The target is a nucleotidyltransferase domain-containing protein from the TACK group of archaea, possibly just one domain of it.

Its sequence is: MRRRSSNSVKIFYPRYDRDYIIETLKRKFKELGKKYNIKLAILFGSYATGKFTASSDIDILVVHDSKKRNLYRRLRIELNLMGIELHIYKINEYRRLKGRINKMIKGGVLLYSSDRL

The binder is a nanobody, which starts as: QVQLQESGGGLVQAGGSLRLSCAASGRIDSTYVMGWFRQAPGKEREFVAAIIWSVGLTYDADSVKGRFAISRDNAKNTVYLQMNSLKPEDTAVYYCAANKNGNLTDSPSSYYYWGQGTQVTVSS

The site spans the target's strand residues Leu40, Ile42, Val109, Leu110 and Ser113, a loop from Lys106 to Gly108, loop residue Leu117, and helix residues including Lys26, Tyr94 and Ile105. All edits are to the nanobody, in its binding loops CDR1, CDR2 and CDR3, and numbering runs sequentially along each chain, without an antibody scheme. Every structure and binding change here is a computer prediction, with nothing measured in the lab.

## Trial 1: Two loops

What happens with valine 55 to isoleucine, leucine 57 to isoleucine, glycine 102 to aspartate and leucine 104 to asparagine? The design ranks far worse than the start, with no reliable pose. Originally, CDR2's Val55 rests on target Leu117, and Leu57 on target Tyr94 and Ile105. In CDR3, Gly102 and Leu104 form backbone hydrogen bonds with target Leu110 and Gly108. Polar side chains may disturb that pairing, but no edit is isolated.

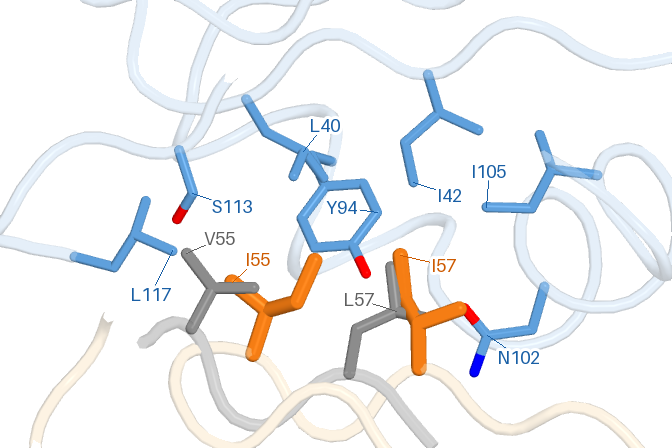
Valine 55 and leucine 57 to isoleucine near target Tyr94, Ile105 and Leu117, with old side chains gray, new ones orange and target residues blue. Dashes in these pictures mark polar contacts in a single prediction; the text goes by what most predictions agree on, which may be fewer bonds.

## Trial 2: Redistributing bulk

How about valine 55 to serine, leucine 57 to tryptophan and threonine 105 to isoleucine? The set is predicted to be harmless, but no better, so the start stays. Ser55 adds a hydrogen bond to target Ser113, Trp57 spreads onto target Leu40, Ile42 and Leu117, and Ile105 bonds to target Gly108's backbone. However, the nanobody's Leu104 stops packing on target Ile42 and Gly108, perhaps cancelling the gains.

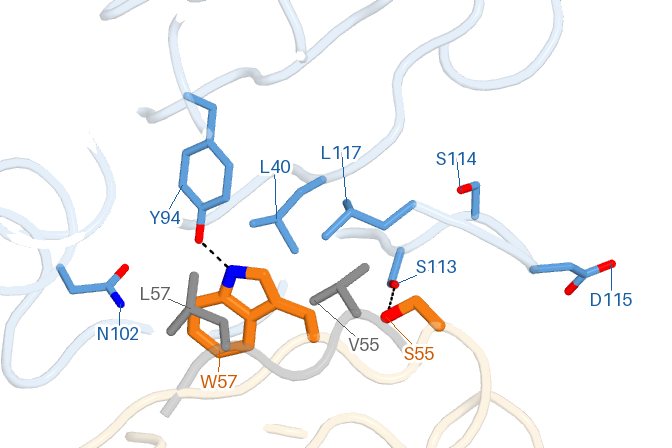
Leucine 57 to tryptophan and valine 55 to serine, near target Leu40, Tyr94, Ser113 and Leu117.

## Trial 3: Branching in CDR2

What do leucine 57 to isoleucine, lysine 100 to asparagine and serine 109 to glycine do? They are predicted to improve binding, and this becomes the running best. Ile57 keeps target Tyr94 and trades target Ile105 for Leu40, while the nanobody's Tyr59 settles against target Lys106. Isoleucine branches nearer the backbone, which may suit this hydrophobic patch. The two CDR3 positions make no lasting contact, yet could share the credit.

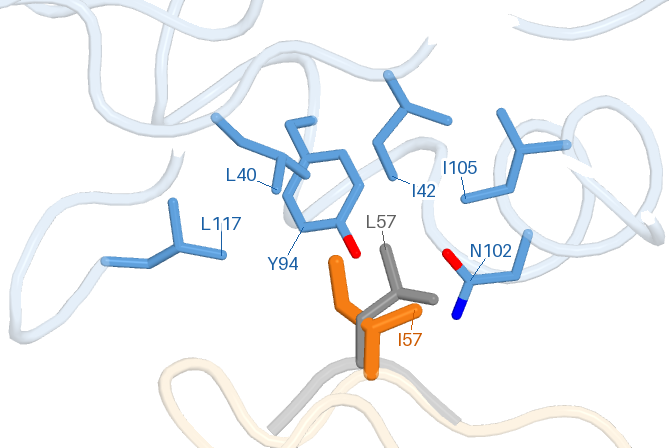
Leucine 57 to isoleucine, near target Leu40, Tyr94 and Ile105.

## Trial 4: Rings and charges

Next, what of tyrosine 32 to tryptophan, asparagine 103 to histidine, aspartate 106 to asparagine and tyrosine 112 to lysine? Together they are expected to hurt. His103 packs on target Val109, which asparagine only grazed, and Asn106 brushes target Lys106, but the nanobody's Ile52 loses target Leu110. Positions 32 and 112 stay off the interface, so any effect of theirs is probably indirect.

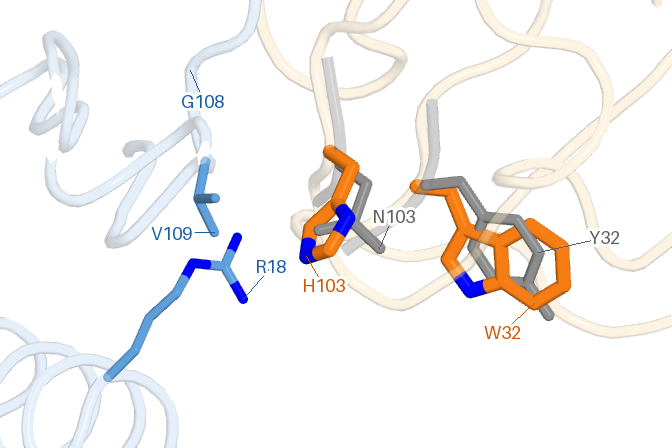
Asparagine 103 to histidine and tyrosine 32 to tryptophan, with target Arg18, Gly108 and Val109.

## Trial 5: All three loops

How do serine 30 to glycine, serine 54 to threonine, tyrosine 59 to serine and glycine 102 to arginine fare? They rank much worse, and no dependable complex emerges. Ser54 had hydrogen-bonded to target Ser113, and Tyr59 had leaned on target Lys106. Serine lacks tyrosine's reach, and arginine may crowd the backbone pairing with target Leu110.

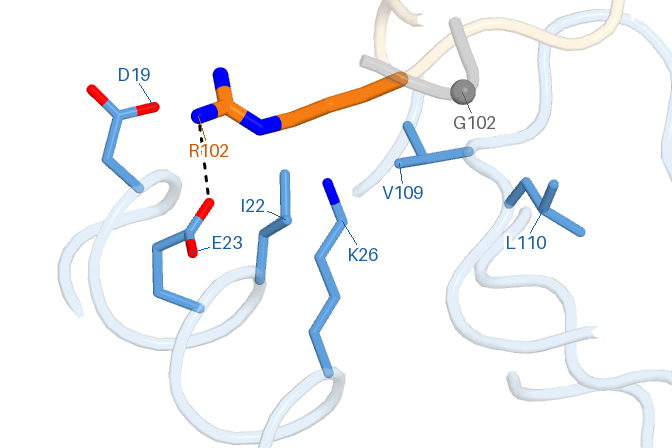
Glycine 102 to arginine, near target Ile22, Lys26, Val109 and Leu110.

## Trial 6: Within CDR3

Do asparagine 103 to threonine and tyrosine 112 to leucine make a difference? They are predicted to be harmful. Thr103 only skims target Gly108 and Val109, much like asparagine, and position 112 remains out of contact, so the contacts explain little. Both trials replacing Tyr112 rank worse, suggesting it may support the loop.

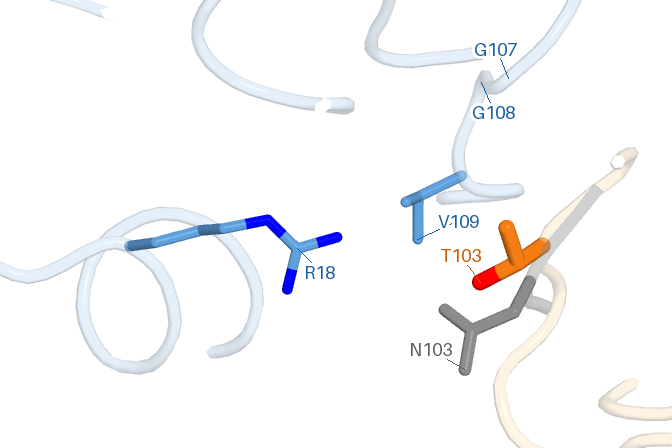
Asparagine 103 to threonine, near target Arg18, Gly108 and Val109.

## Trial 7: An indole and an amide

What follows from isoleucine 57 to tryptophan with leucine 104 to glutamine? The pair is predicted to impair binding. Trp57 adds packing on target Val63 and a hydrogen bond to target Tyr94. Leu104 had packed on target Ile105 and paired with the backbone of Gly107 and Gly108; Gln104 reaches target Ala48 and still bonds to Gly107, but loses Ile105 and Gly108. The new contacts apparently do not repay that shift.

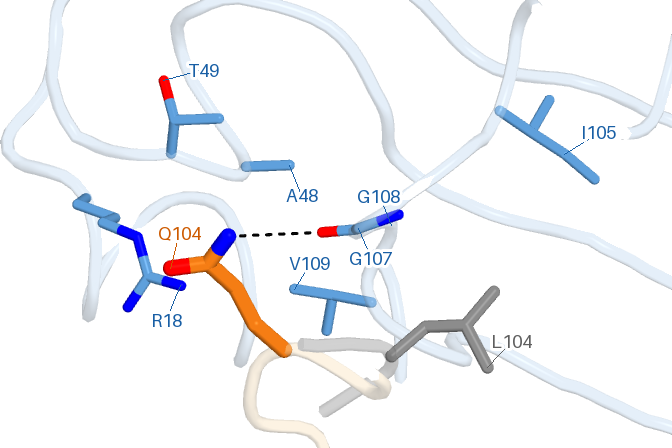
Leucine 104 to glutamine, near target Ala48, Ile105, Gly107 and Gly108.

## Trial 8: Reshaping side chains

Consider isoleucine 52 to valine, serine 54 to threonine, isoleucine 57 to methionine and leucine 104 to alanine: what changes? The ranking is far worse, and the pose becomes uncertain. Shortening Ile52 and Leu104 may remove hydrophobic cover from target Leu110 and Ile105, while threonine's extra methyl could hinder the bond to target Ser113.

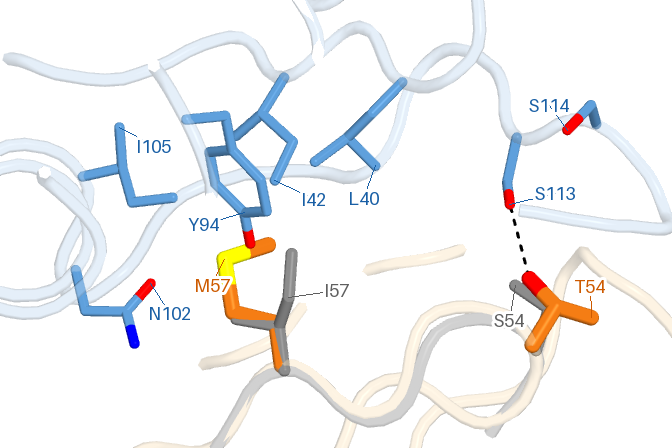
Isoleucine 57 to methionine and serine 54 to threonine, near target Leu40, Tyr94 and Ser113.

## Trial 9: Similar sizes

Do isoleucine 57 to leucine and asparagine 101 to aspartate matter? This variant ranks worse. Leu57 holds target Tyr94 but lets go of Leu40, while Asp101 keeps the backbone bond to target Lys26. New bonds from the nanobody's Ser30 and Thr58 do not rescue it. This fits a preference for isoleucine at 57, though the added charge could also contribute.

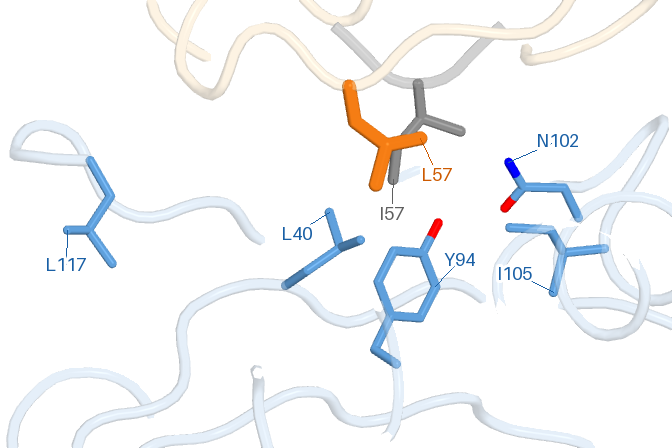
Isoleucine 57 to leucine, near target Leu40 and Tyr94.

## Trial 10: Bulk and an acid

What about threonine 58 to leucine, asparagine 103 to tryptophan and leucine 104 to glutamate? They are expected to hurt badly, leaving no trustworthy pose. Thr58 and Asn103 had only light contacts, whereas Leu104 lay against target Ile105. Burying a charge there would be costly, and tryptophan may crowd the neighbouring backbone bonds.

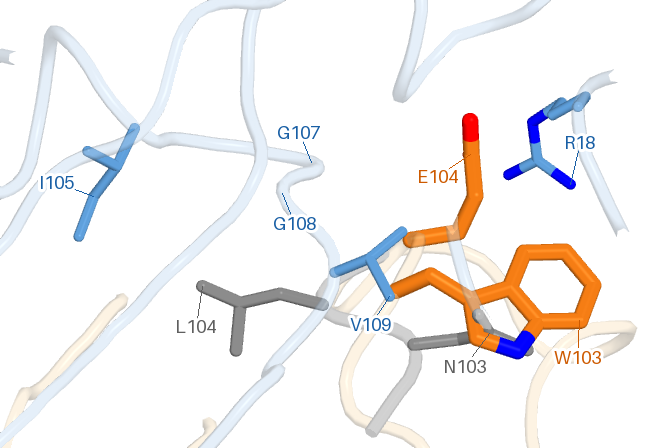
Leucine 104 to glutamate and asparagine 103 to tryptophan, near target Ile105, Gly108 and Val109.

## Trial 11: Two aromatics

How does the site take valine 55 to phenylalanine and glycine 102 to tyrosine? Binding is predicted to be severely impaired, with no clear placement. Val55 had nestled against target Leu117, and Gly102 had met target Leu110 backbone to backbone. Either spot may lack room for a ring.

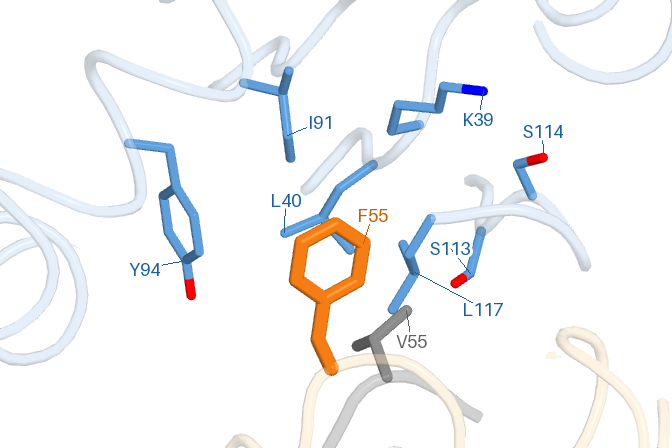
Valine 55 to phenylalanine, near target Leu40, Ser113 and Leu117.

## Trial 12: Polar swaps

What comes of asparagine 103 to histidine with serine 107 to asparagine? The pair is predicted to be helpful and becomes the running best. His103 turns a glancing touch into packing on target Val109, while Asn107 makes no steady contact. The compact ring is the plausible contributor, suggesting that trial 4 suffered from its other edits.

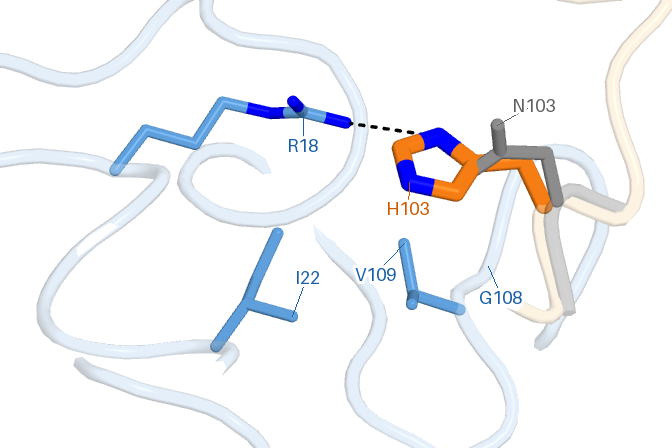
Asparagine 103 to histidine, near target Arg18, Gly108 and Val109.

## Trial 13: Around the edges

And threonine 31 to aspartate, methionine 34 to phenylalanine, aspartate 106 to asparagine and serine 110 to glutamine? The design ranks better and takes over as the running best. None of these positions had a steady contact, and now only Asp31 grazes target Leu110. The nanobody's Tyr59 gains packing on target Gly107. The loops may sit more favorably, but the contacts do not single out a cause.

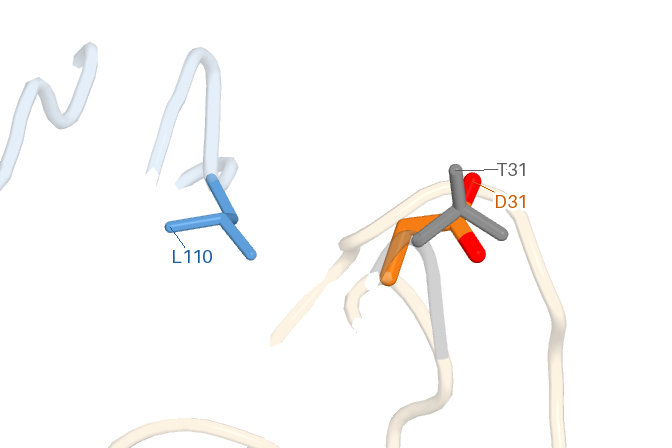
Threonine 31 to aspartate, beside target Leu110.

## Trial 14: Larger and less polar

What is the effect of tyrosine 32 to tryptophan and asparagine 99 to leucine? The ranking is essentially unchanged, and the running best stays. Neither position holds the target before or after. The nanobody's His103 gains a hydrogen bond to target Gly107's backbone, without evident benefit.

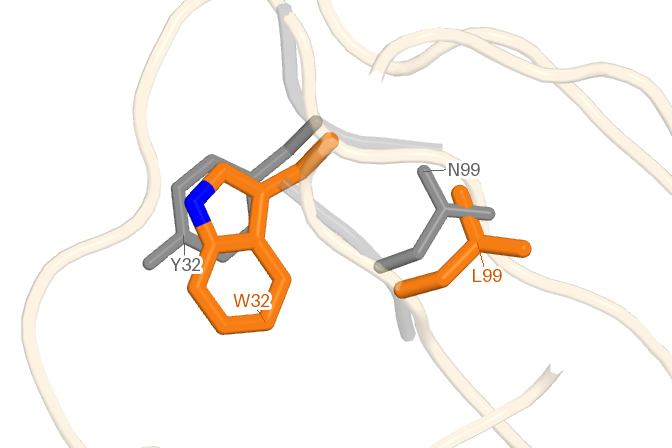
Tyrosine 32 to tryptophan and asparagine 99 to leucine, with no target residue close enough to draw.

## Trial 15: Neighbours in CDR2

How do serine 54 to glycine and valine 55 to tyrosine play out? They are predicted to be very harmful, and no convincing pose results. Glycine removes the hydroxyl that bonded to target Ser113, and tyrosine may overfill the space Val55 occupies against target Leu40 and Leu117.

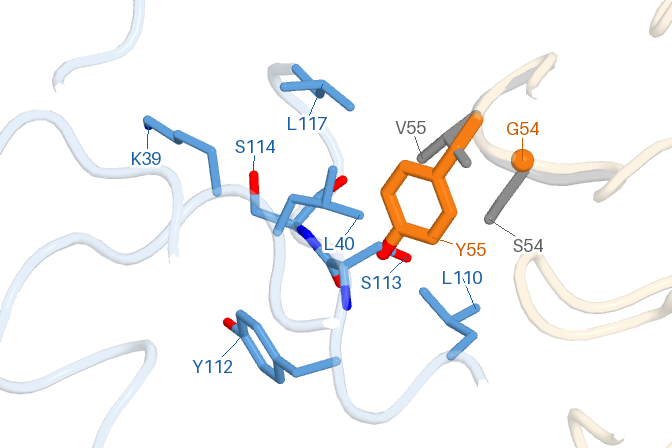
Valine 55 to tyrosine and serine 54 to glycine, laid onto the earlier design's pose near target Leu40, Ser113 and Leu117.

## Trial 16: CDR1 and CDR3

What do serine 30 to glutamine and glycine 102 to tryptophan bring? The design ranks far worse, with its placement unresolved. Ser30 only brushed target Leu110 and Ser113, so suspicion falls more on the indole, which could push the nanobody's backbone away from target Leu110.

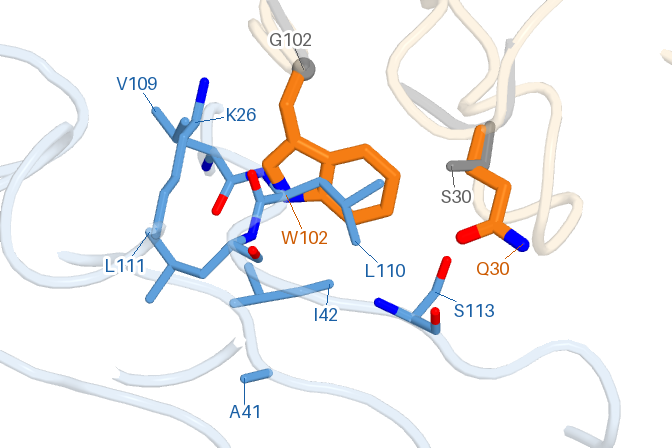
Glycine 102 to tryptophan and serine 30 to glutamine, laid onto the earlier design's pose near target Lys26, Leu110 and Ser113.

## Trial 17: Aliphatic side chains

What if the edits are serine 30 to leucine and glycine 102 to alanine? These are expected to hurt greatly. Leu30 touches as lightly as serine did, and Ala102 keeps the backbone bond to target Leu110 and packs on it. His103 gains a bond to target Gly107, but Asn101 loses its bond to target Lys26. Even a methyl may displace this loop, although Leu30 is not cleared.

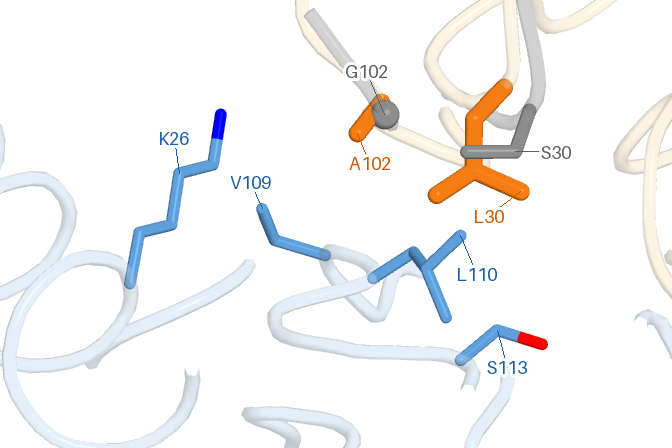
Glycine 102 to alanine and serine 30 to leucine, near target Lys26, Leu110 and Ser113.

## Trial 18: Shifting polarity

What happens with serine 30 to aspartate, asparagine 101 to leucine, histidine 103 to glutamine and leucine 104 to asparagine? They are predicted to impair binding sharply, and no credible pose forms. The replaced CDR3 residues had engaged target Lys26, Val109, Gly107 and Gly108. Most of those contacts use backbone, but side chains probably help position it.

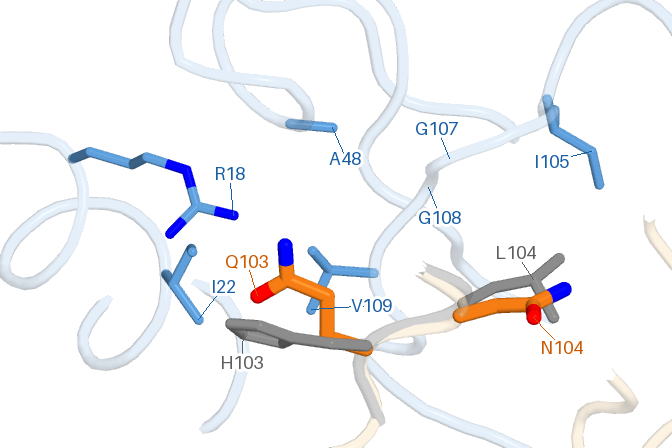
Histidine 103 to glutamine and leucine 104 to asparagine, laid onto the earlier design's pose near target Gly107, Gly108 and Val109.

## What the target wants

The best design overall comes from trial 13 and carries the edits of trials 3, 12 and 13. It ranks far better than the start, with moderate confidence in its predicted interface.

Its sequence is: QVQLQESGGGLVQAGGSLRLSCAASGRIDSDYVFGWFRQAPGKEREFVAAIIWSVGITYDADSVKGRFAISRDNAKNTVYLQMNSLKPEDTAVYYCAANNNGHLTNNPGQYYYWGQGTQVTVSS

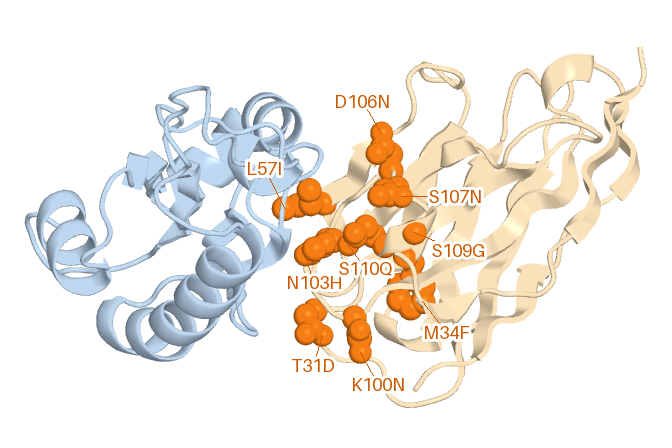
The final complex, with the target pale blue, the nanobody pale orange and side chains that differ from the start as orange spheres.

The predictions favor a CDR3 lying backbone to backbone with target Gly107, Gly108 and Leu110. That means glycine at 102, a compact histidine ring at 103 against target Val109, and hydrophobic leucine at 104, with Asn101's backbone bonded to target Lys26.

In CDR2 they favor moderately sized aliphatic side chains: Ile52 on target Leu110, Val55 on target Leu40 and Leu117, and Ile57, which ends up against target Ile105. Ser54 supplies a small hydroxyl for target Ser113, and Tyr59 a ring for target Lys106 and Gly107.

They disfavor any side chain tried at 102, polar or shortened ones at 104, aromatics at 55, and replacing Ser54 or possibly Tyr112. Because edits always come in groups, each of these preferences is an inference.